# Editing a minibinder against a Crp/Fnr family regulator

The target is a putative Crp/Fnr family transcriptional regulator from Verrucomicrobiota, possibly a single domain of it.

Target sequence: MIDASCSCSDLPVREFADGDLIIAKDAQVDALYFLKEGVVSIYRDGEHLTDADEVGTVLGEICVLLGRLPLADVRAKGPVKLYVAENPEVFMRECPEMVLQMARSLAKKVDFMSAYLSDLKRQYSGQDNHLGMVHEVLDSLLNTKD

Starting binder: SEQRRRLRRVKRMLESVLERGDLPEPMRAFLEYAIEYIEEAEESGDIDSEEVEEVLEAASLLALPYLMNV

A model of the two together, with the target as the first chain:
Amino acid sequence: MIDASCSCSDLPVREFADGDLIIAKDAQVDALYFLKEGVVSIYRDGEHLTDADEVGTVLGEICVLLGRLPLADVRAKGPVKLYVAENPEVFMRECPEMVLQMARSLAKKVDFMSAYLSDLKRQYSGQDNHLGMVHEVLDSLLNTKD
Amino acid sequence: SEQRRRLRRVKRMLESVLERGDLPEPMRAFLEYAIEYIEEAEESGDIDSEEVEEVLEAASLLALPYLMNV
Repeated sequence: MIDASCSCSDLPVREFADGDLIIAKDAQVDALYFLKEGVVSIYRDGEHLTDADEVGTVLGEICVLLGRLPLADVRAKGPVKLYVAENPEVFMRECPEMVLQMARSLAKKVDFMSAYLSDLKRQYSGQDNHLGMVHEVLDSLLNTKD
Repeated sequence: SEQRRRLRRVKRMLESVLERGDLPEPMRAFLEYAIEYIEEAEESGDIDSEEVEEVLEAASLLALPYLMNV
């Protein structure tokens, strides 16, 4: 949790109304967002993909860290408050406590994804047709140990 | 139709994931297969079969992690 003892806890808080766009598909991500309160939804082309509501969830970090554009929109679902780091590179170099929080958030995302892919592998086990490729894909993704 | 719009939406999504360039080869192969399957279904008009739904679902589920990486 961000608090006043960390330079990152001095981040401005921005408030978003229901439906407000936080991160736009195909747009450069120039800030990191830390969920303080509320729910965010991820959409692609108007289609809802997932929600995130855990306090301390980090958004935009993958695009910033990997130099990629987002493939989906992030919007507020109801009222949302986010801590905003508008100079991500400076923020990451100067606030090790918040970098640790980002690492924890990423670890949770990896953990969730591993469970998600394991469930899919079970769902597609035993296929002997064109969908058998799905199982091979899942083996590739799950058996990466590095 | 609504199904044709869905097919085109899924196809565009798969193409966006493929543009990233560093996918594991089995993933690349399946996404390319799924796009071709969708194109053939649109051309033949056989867009409501169980097989089309299965391909759309599998491709969408495999693409989801890449879409969530914001």

Every structure and binding effect here is computed rather than measured.

## Step 1: P24R/Y33F/P65A

For the P24R/Y33F/P65A variant, predicted binding deteriorates sharply. In the starting binder, loop residue Pro24 rests on target Leu141, Tyr33 in helix 2 on target His130 and Met133, and Pro65 in helix 3 on target Met113 and Tyr116. The variant has no reliable pose, so its contacts cannot single out a cause.

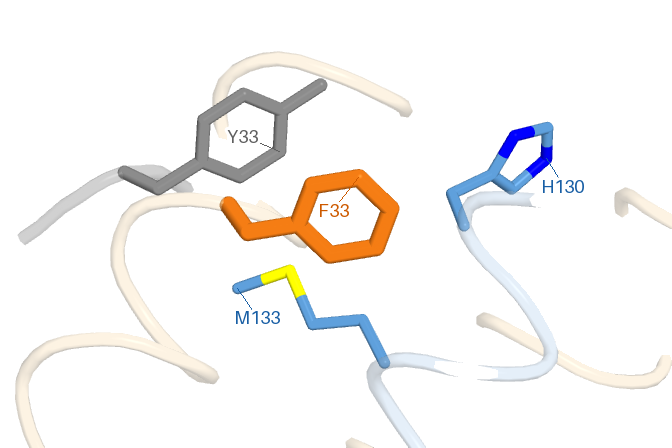
Y33F beside target His130 and Met133, with the old side chain gray, the new one orange and target residues blue. Here and below, any dashes link polar atoms that lie close in one sampled model; only those that persist from model to model count as bonds in the text.

## Step 2: L64M/L67W/M68S

With L64M/L67W/M68S, binding drops steeply, per model. Binder Leu64, Leu67 and Met68, late in helix 3, originally cover target Arg44, Leu49, Thr50, Leu71 and Tyr116. Tryptophan may crowd this patch while serine leaves a gap, but no dependable complex emerges to check.

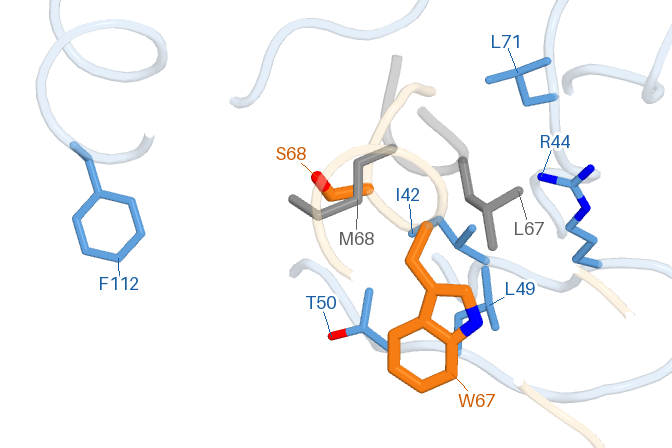
L67W/M68S with target Arg44, Leu49, Thr50 and Leu71.

## Step 3: D22E/P65K

The D22E/P65K variant is predicted to be a much weaker binder than the incumbent, the best design so far. Its placement is uncertain. Glutamate keeps the charge that pairs binder loop residue Asp22 with target Arg68, whereas lysine brings a charge to Pro65's largely nonpolar site, making it the likelier problem.

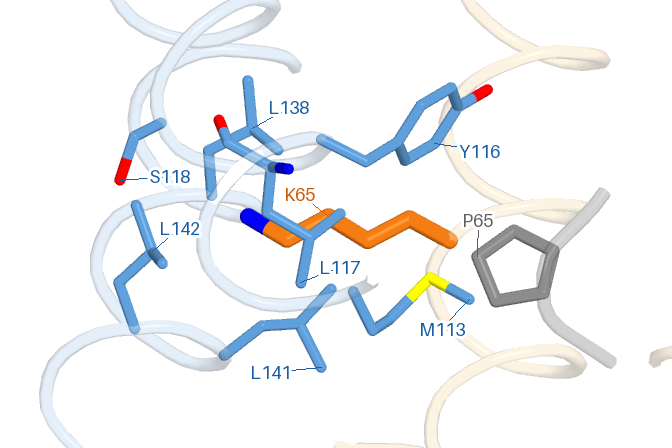
P65K laid onto the earlier design's pose, near target Met113 and Tyr116.

## Step 4: D22E/L64S

Modelled binding by D22E/L64S resembles the incumbent's. Binder Glu22 keeps the salt bridge to target Arg68, while Ser64 only grazes target Leu49 and Tyr116, suggesting that leucine's packing there is dispensable. Tolerance of D22E also points to P65K as the trouble in step 3. The starting design stays.

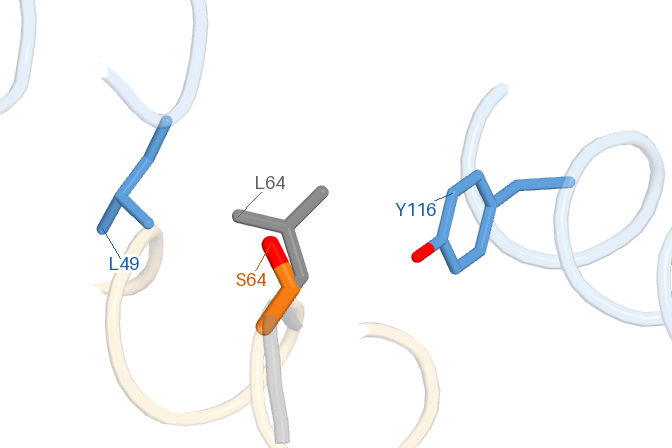
L64S with target Leu49 and Tyr116.

## Step 5: E51K/N69M

For E51K/N69M, binding probably improves. Binder Glu51 in helix 3 had no steady contact, whereas lysine lies against target His130. In the binder's tail, Met69 meets target Ile62 as asparagine did, but offers a better-matched nonpolar surface. Binder Phe30 and Met68 also pick up target Val137 and Phe112, respectively. Either edit could be responsible, and both enter the incumbent.

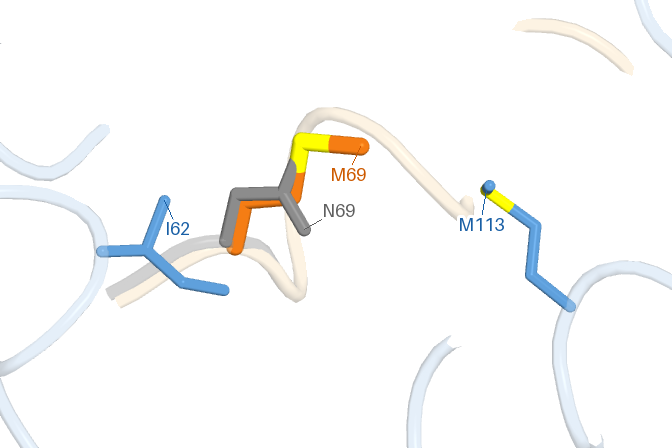
N69M with target Ile62 and Met113.

## Step 6: A29G/E54D

With A29G/E54D, binding holds steady, per model. In binder helix 2, glycine gives up Ala29's faint contact with target Met133. In helix 3, Asp54 packs against target Leu131, which glutamate only brushed. Both positions seem peripheral, and neither edit is kept.

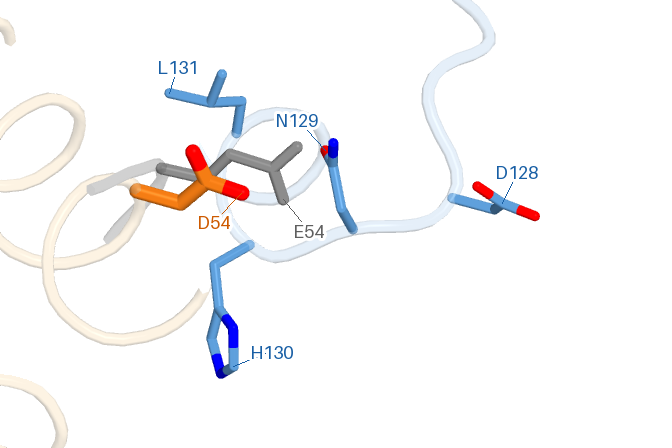
E54D near target His130 and Leu131.

## Step 7: Y37V/L67A

The Y37V/L67A variant is predicted to bind far more weakly than the incumbent. Valine in binder helix 2 loses Tyr37's contact with target His130. Ala67 scarcely reaches target Arg44, Leu49 and Leu71, where leucine sat snugly. Both edits remove packing surface, and contacts gained elsewhere apparently fail to compensate.

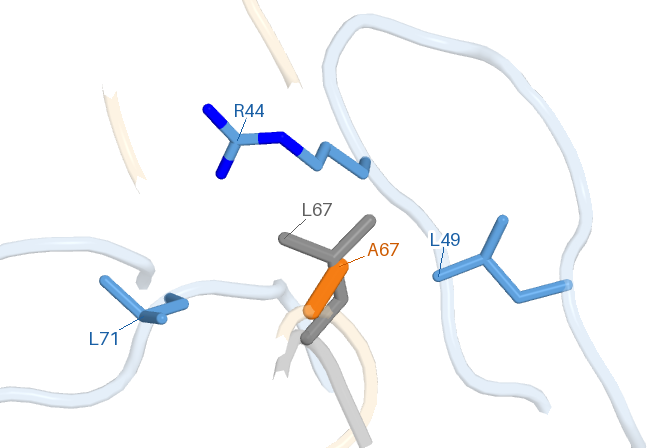
L67A with target Arg44, Leu49 and Leu71.

## Step 8: M13F/E54K/E57V

Predicted binding by M13F/E54K/E57V trails far behind the incumbent's. Binder Met13 in helix 1 had leaned on target Arg44, while Glu54 and Glu57 only skimmed target His130/Leu131 and Gln123/Tyr124. The edits add a rigid ring and strip negative charge from helix 3, but without a credible pose the loss goes unexplained.

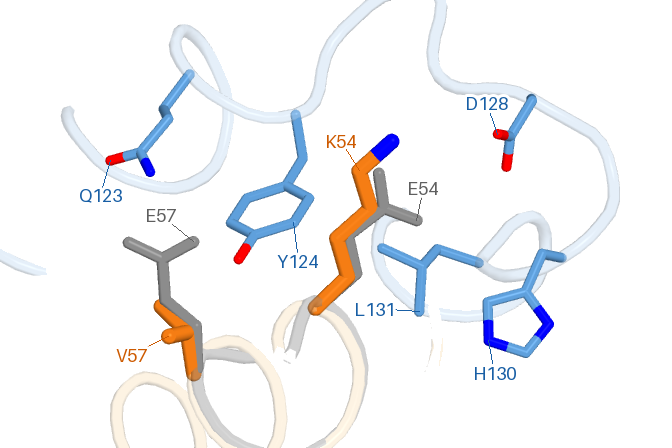
E54K/E57V laid onto the earlier design's pose, near target Gln123, Tyr124, His130 and Leu131.

## Step 9: R20N/P24D/L64D

For R20N/P24D/L64D, computed binding deteriorates greatly. At the end of binder helix 1, Asn20 replaces a like-charge encounter with target Arg68 by hydrogen bonds to Arg68 and Leu69. However, Asp24 puts a charge against target Leu141, Asp64 hardly reaches target Leu49, and binder Leu61 loses its backbone hydrogen bond to target Tyr116. Since serine was tolerated at 64, charge near nonpolar surfaces is a likelier cost than lost bulk.

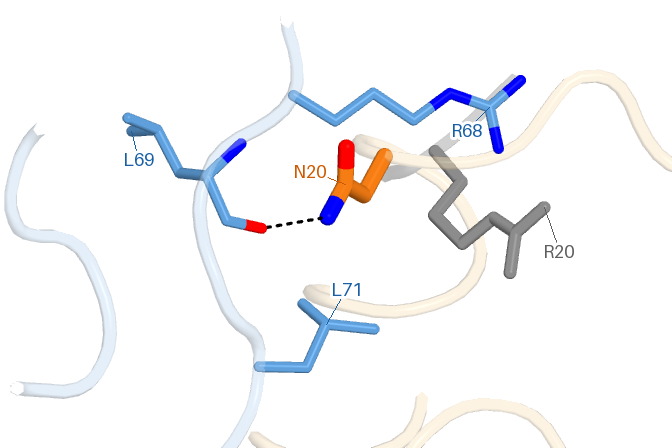
R20N with target Arg68, Leu69 and Leu71.

## Step 10: K51E/P65A

With K51E/P65A, binding falls sharply, per model. The edits remove binder Lys51 from target His130 and Pro65's ring from target Met113 and Tyr116, and no trustworthy pose remains. The starting design docked with Glu51, so suspicion falls on P65A. Proline may supply both packing and a local backbone shape.

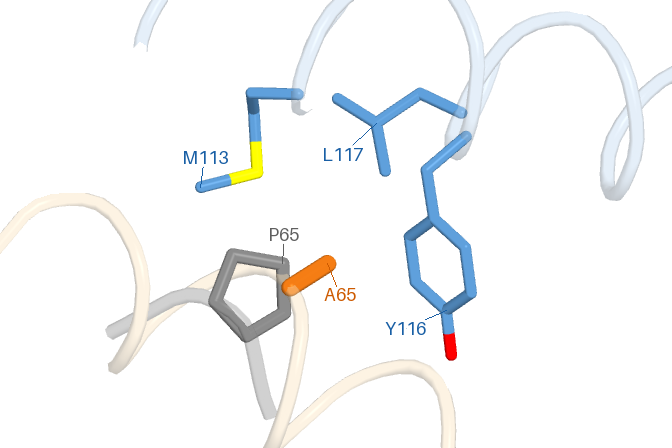
P65A with target Met113, Tyr116 and Leu117.

## Step 11: S16D/P24T

The S16D/P24T variant is predicted to be a stronger binder than the incumbent. In binder helix 1, Asp16 turns serine's hydrogen bond with target Arg44 into a salt bridge. Thr24 trades proline's contact with target Leu141 for packing and a hydrogen bond at Ser140. Both new side chains suit their polar partners, and they are carried forward together.

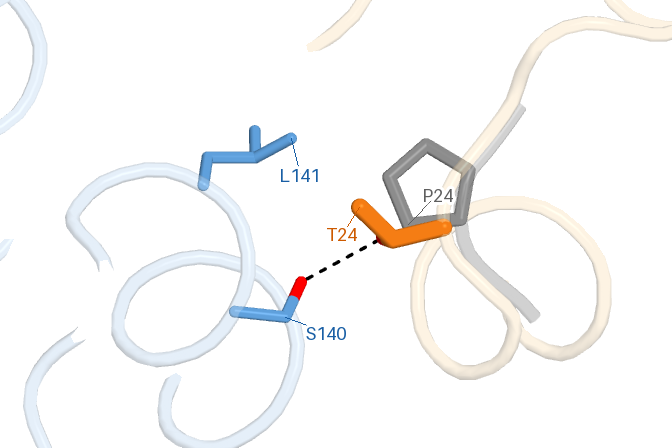
P24T with target Ser140 and Leu141.

## Step 12: D16N/L67A

Expected binding by D16N/L67A falls far short of the incumbent's, and the pose is unreliable. Neutral Asn16 cannot keep the binder's salt bridge to target Arg44, and Ala67 withdraws packing from that same arginine and from target Leu49 and Leu71. Weakening one patch from both sides plausibly explains the loss.

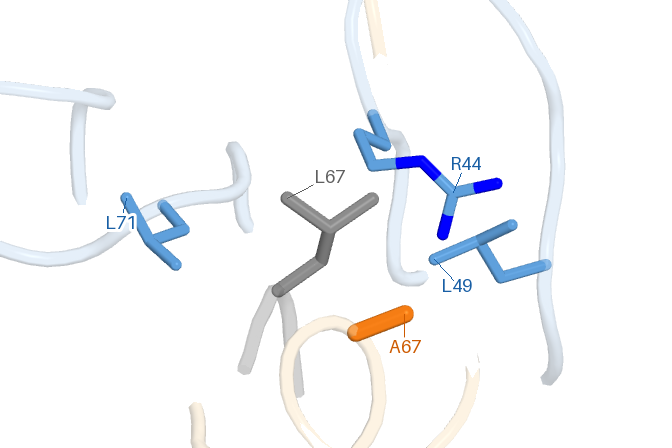
L67A with target Arg44, Leu49 and Leu71.

## Step 13: M27A/L62M

For M27A/L62M, binding probably deteriorates a great deal. Ala27 in binder helix 2 nearly loses methionine's contact with target Val137. Met62 in helix 3 keeps target Val137 and Leu138 but, unlike leucine, misses Val134. Binder Thr24 and Pro26 also lose packing on target Ser140, suggesting a looser fit along this largely hydrophobic helix.

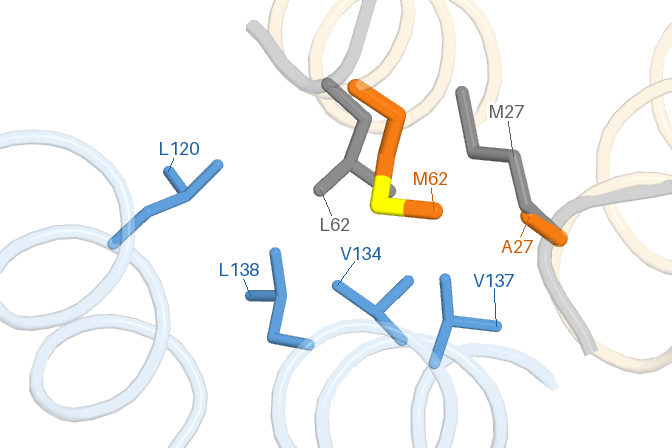
M27A/L62M with target Leu120, Val134, Val137 and Leu138.

## Step 14: R12S/R20N/M27F

With R12S/R20N/M27F, binding is about level, per model. Binder position 12 in helix 1 stays marginal, Asn20 hydrogen-bonds to target Arg68, and Phe27 reaches target Leu141 as well as Val137. Possibly offsetting these gains, binder Ala58 loses target Tyr124, and Val70 loses its backbone bond to target Cys63. The incumbent stands.

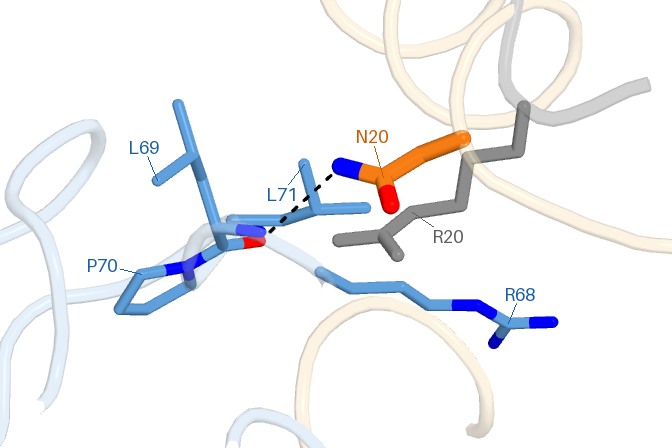
R20N with target Arg68, Leu69, Pro70 and Leu71.

## Step 15: M13L/D16S

The M13L/D16S variant is a far weaker binder than the incumbent in the prediction. Binder Leu13 still packs against target Arg44, but Ser16 gives up the salt bridge, and Thr24 loses its hold on target Ser140. This supports a role for Asp16's charge, although M13L may contribute.

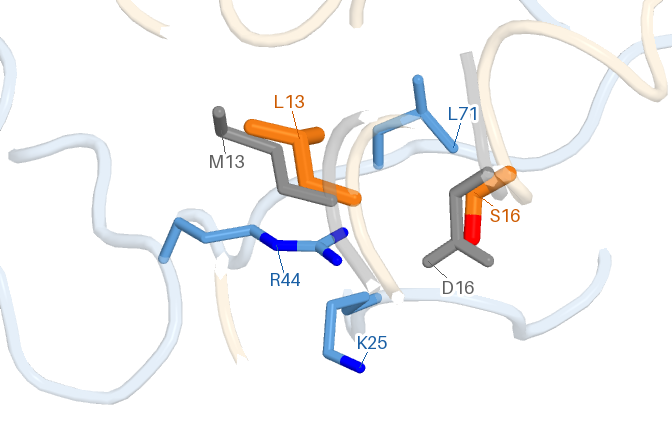
M13L/D16S with target Lys25, Arg44 and Leu71.

## Step 16: R20E/L67H

Modelled binding by R20E/L67H lags far behind the incumbent's. Binder Glu20 converts repulsion from target Arg68 into a salt bridge. Yet His67 sets a polar ring against target Arg44 and Leu71, no longer packing on Leu49, and binder Thr24 loses target Ser140. Histidine may fit poorly, and a new salt bridge evidently guarantees nothing.

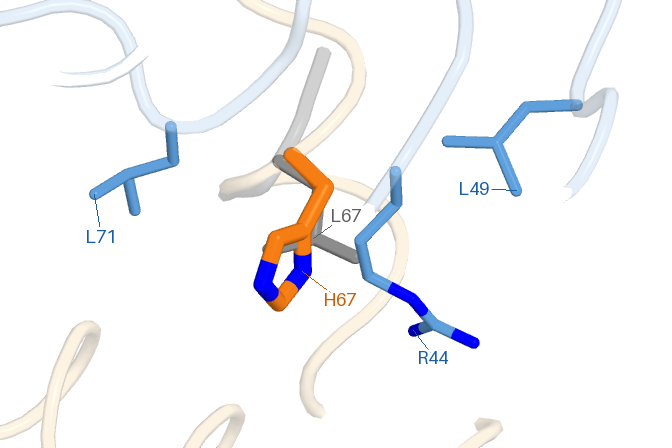
L67H with target Arg44, Leu49 and Leu71.

## Step 17: R12D/Y66K

For R12D/Y66K, binding probably persists unchanged. Binder Asp12 only grazes target Arg44, as arginine did, and Lys66 in helix 3 is as loosely engaged with target Leu71 as tyrosine was. Such slight contact may explain the tolerance of new charges. Neither edit is kept.

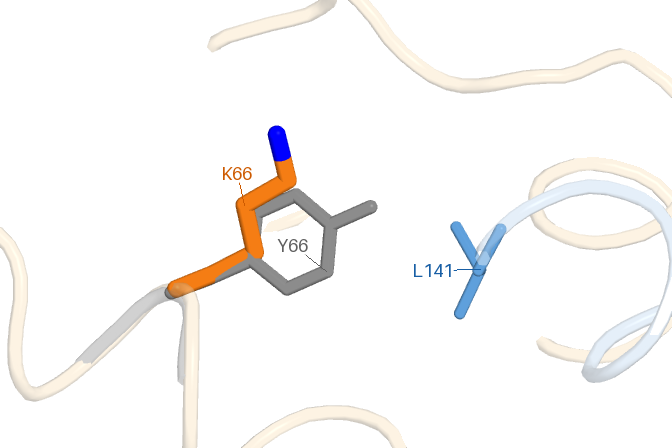
Y66K with target Leu141.

## Step 18: A58I/M69L

With A58I/M69L, binding drops, per model. Ile58 in binder helix 3 adds target Leu131 and Val134 to alanine's contact with Tyr124, and Leu69 adds target Lys109 to Ile62. These extra contacts do not explain the decline, though branched side chains might fit awkwardly.

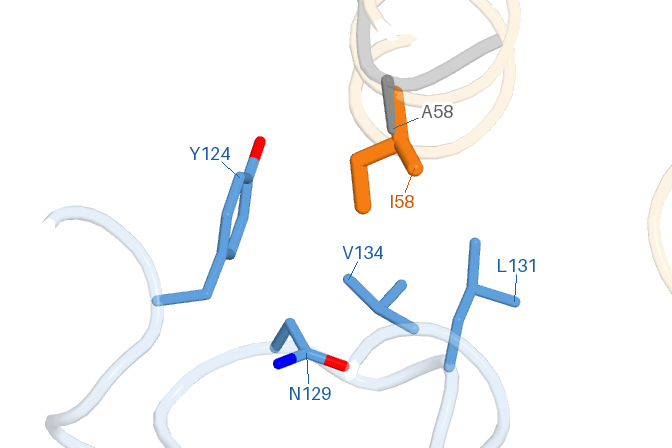
A58I with target Tyr124, Leu131 and Val134.

## Step 19: G21V/M27F/L67V

The G21V/M27F/L67V variant is predicted to be a stronger binder than the incumbent. Binder loop residue Val21 packs against target Arg68, where glycine had no steady contact. Phe27 spans target Val137 and Leu141, while Val67 keeps target Arg44 and Leu71 without Leu49. Binder Arg20 now pairs with target Asp26, although Asp22 loses its bridge to target Arg68. M27F also appeared in the neutral step 14, so the credit cannot be assigned. All three edits are kept.

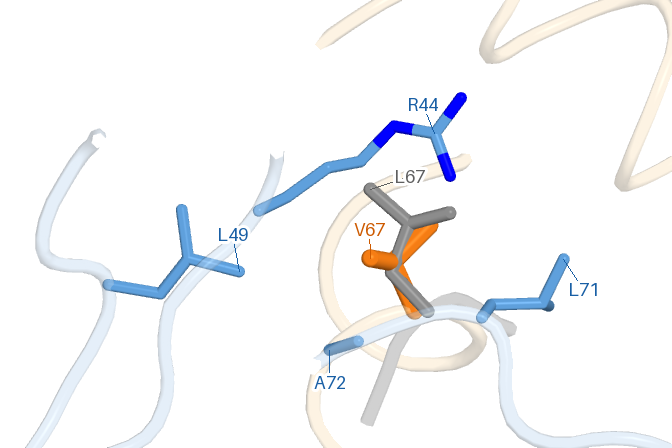
L67V with target Arg44, Leu49, Leu71 and Ala72.

## The resulting design

The step 19 variant is the best overall, carrying S16D/G21V/P24T/M27F/E51K/L67V/N69M. It has a confidently modelled interface and far better predicted binding than the start.

Final binder: SEQRRRLRRVKRMLEDVLERVDLTEPFRAFLEYAIEYIEEAEESGDIDSEKVEEVLEAASLLALPYVMMV

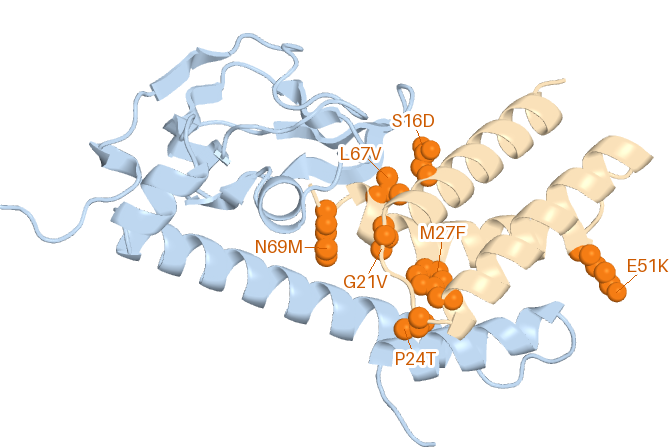
The final complex, with the target pale blue, the binder pale orange and side chains that differ from the start as orange spheres.

## What the predictions favor

Along the target's helices, the predictions favor hydrophobic cover: binder Phe27, Phe30 and Leu62 over the face bearing Met133, Val134, Val137, Leu138 and Leu141, and binder Leu61 and Pro65 against Tyr116. The binder's tail adds Met68 and Met69 against target Phe112, with Val70 backbone-bonded to target Gly60.

Around target Arg44, they favor a negative charge at binder 16 and a medium aliphatic residue, valine or leucine, at 67. In the binder loop, they favor Thr24's hydroxyl beside target Ser140 and Val21 against target Arg68.

Changes to avoid include replacing binder Pro65, putting alanine at 27, putting alanine or an aromatic ring at 67, and placing charges at 24 or 64. Binder positions 12, 29 and 66 look more forgiving. Every edit came in combination, so these preferences remain inferences.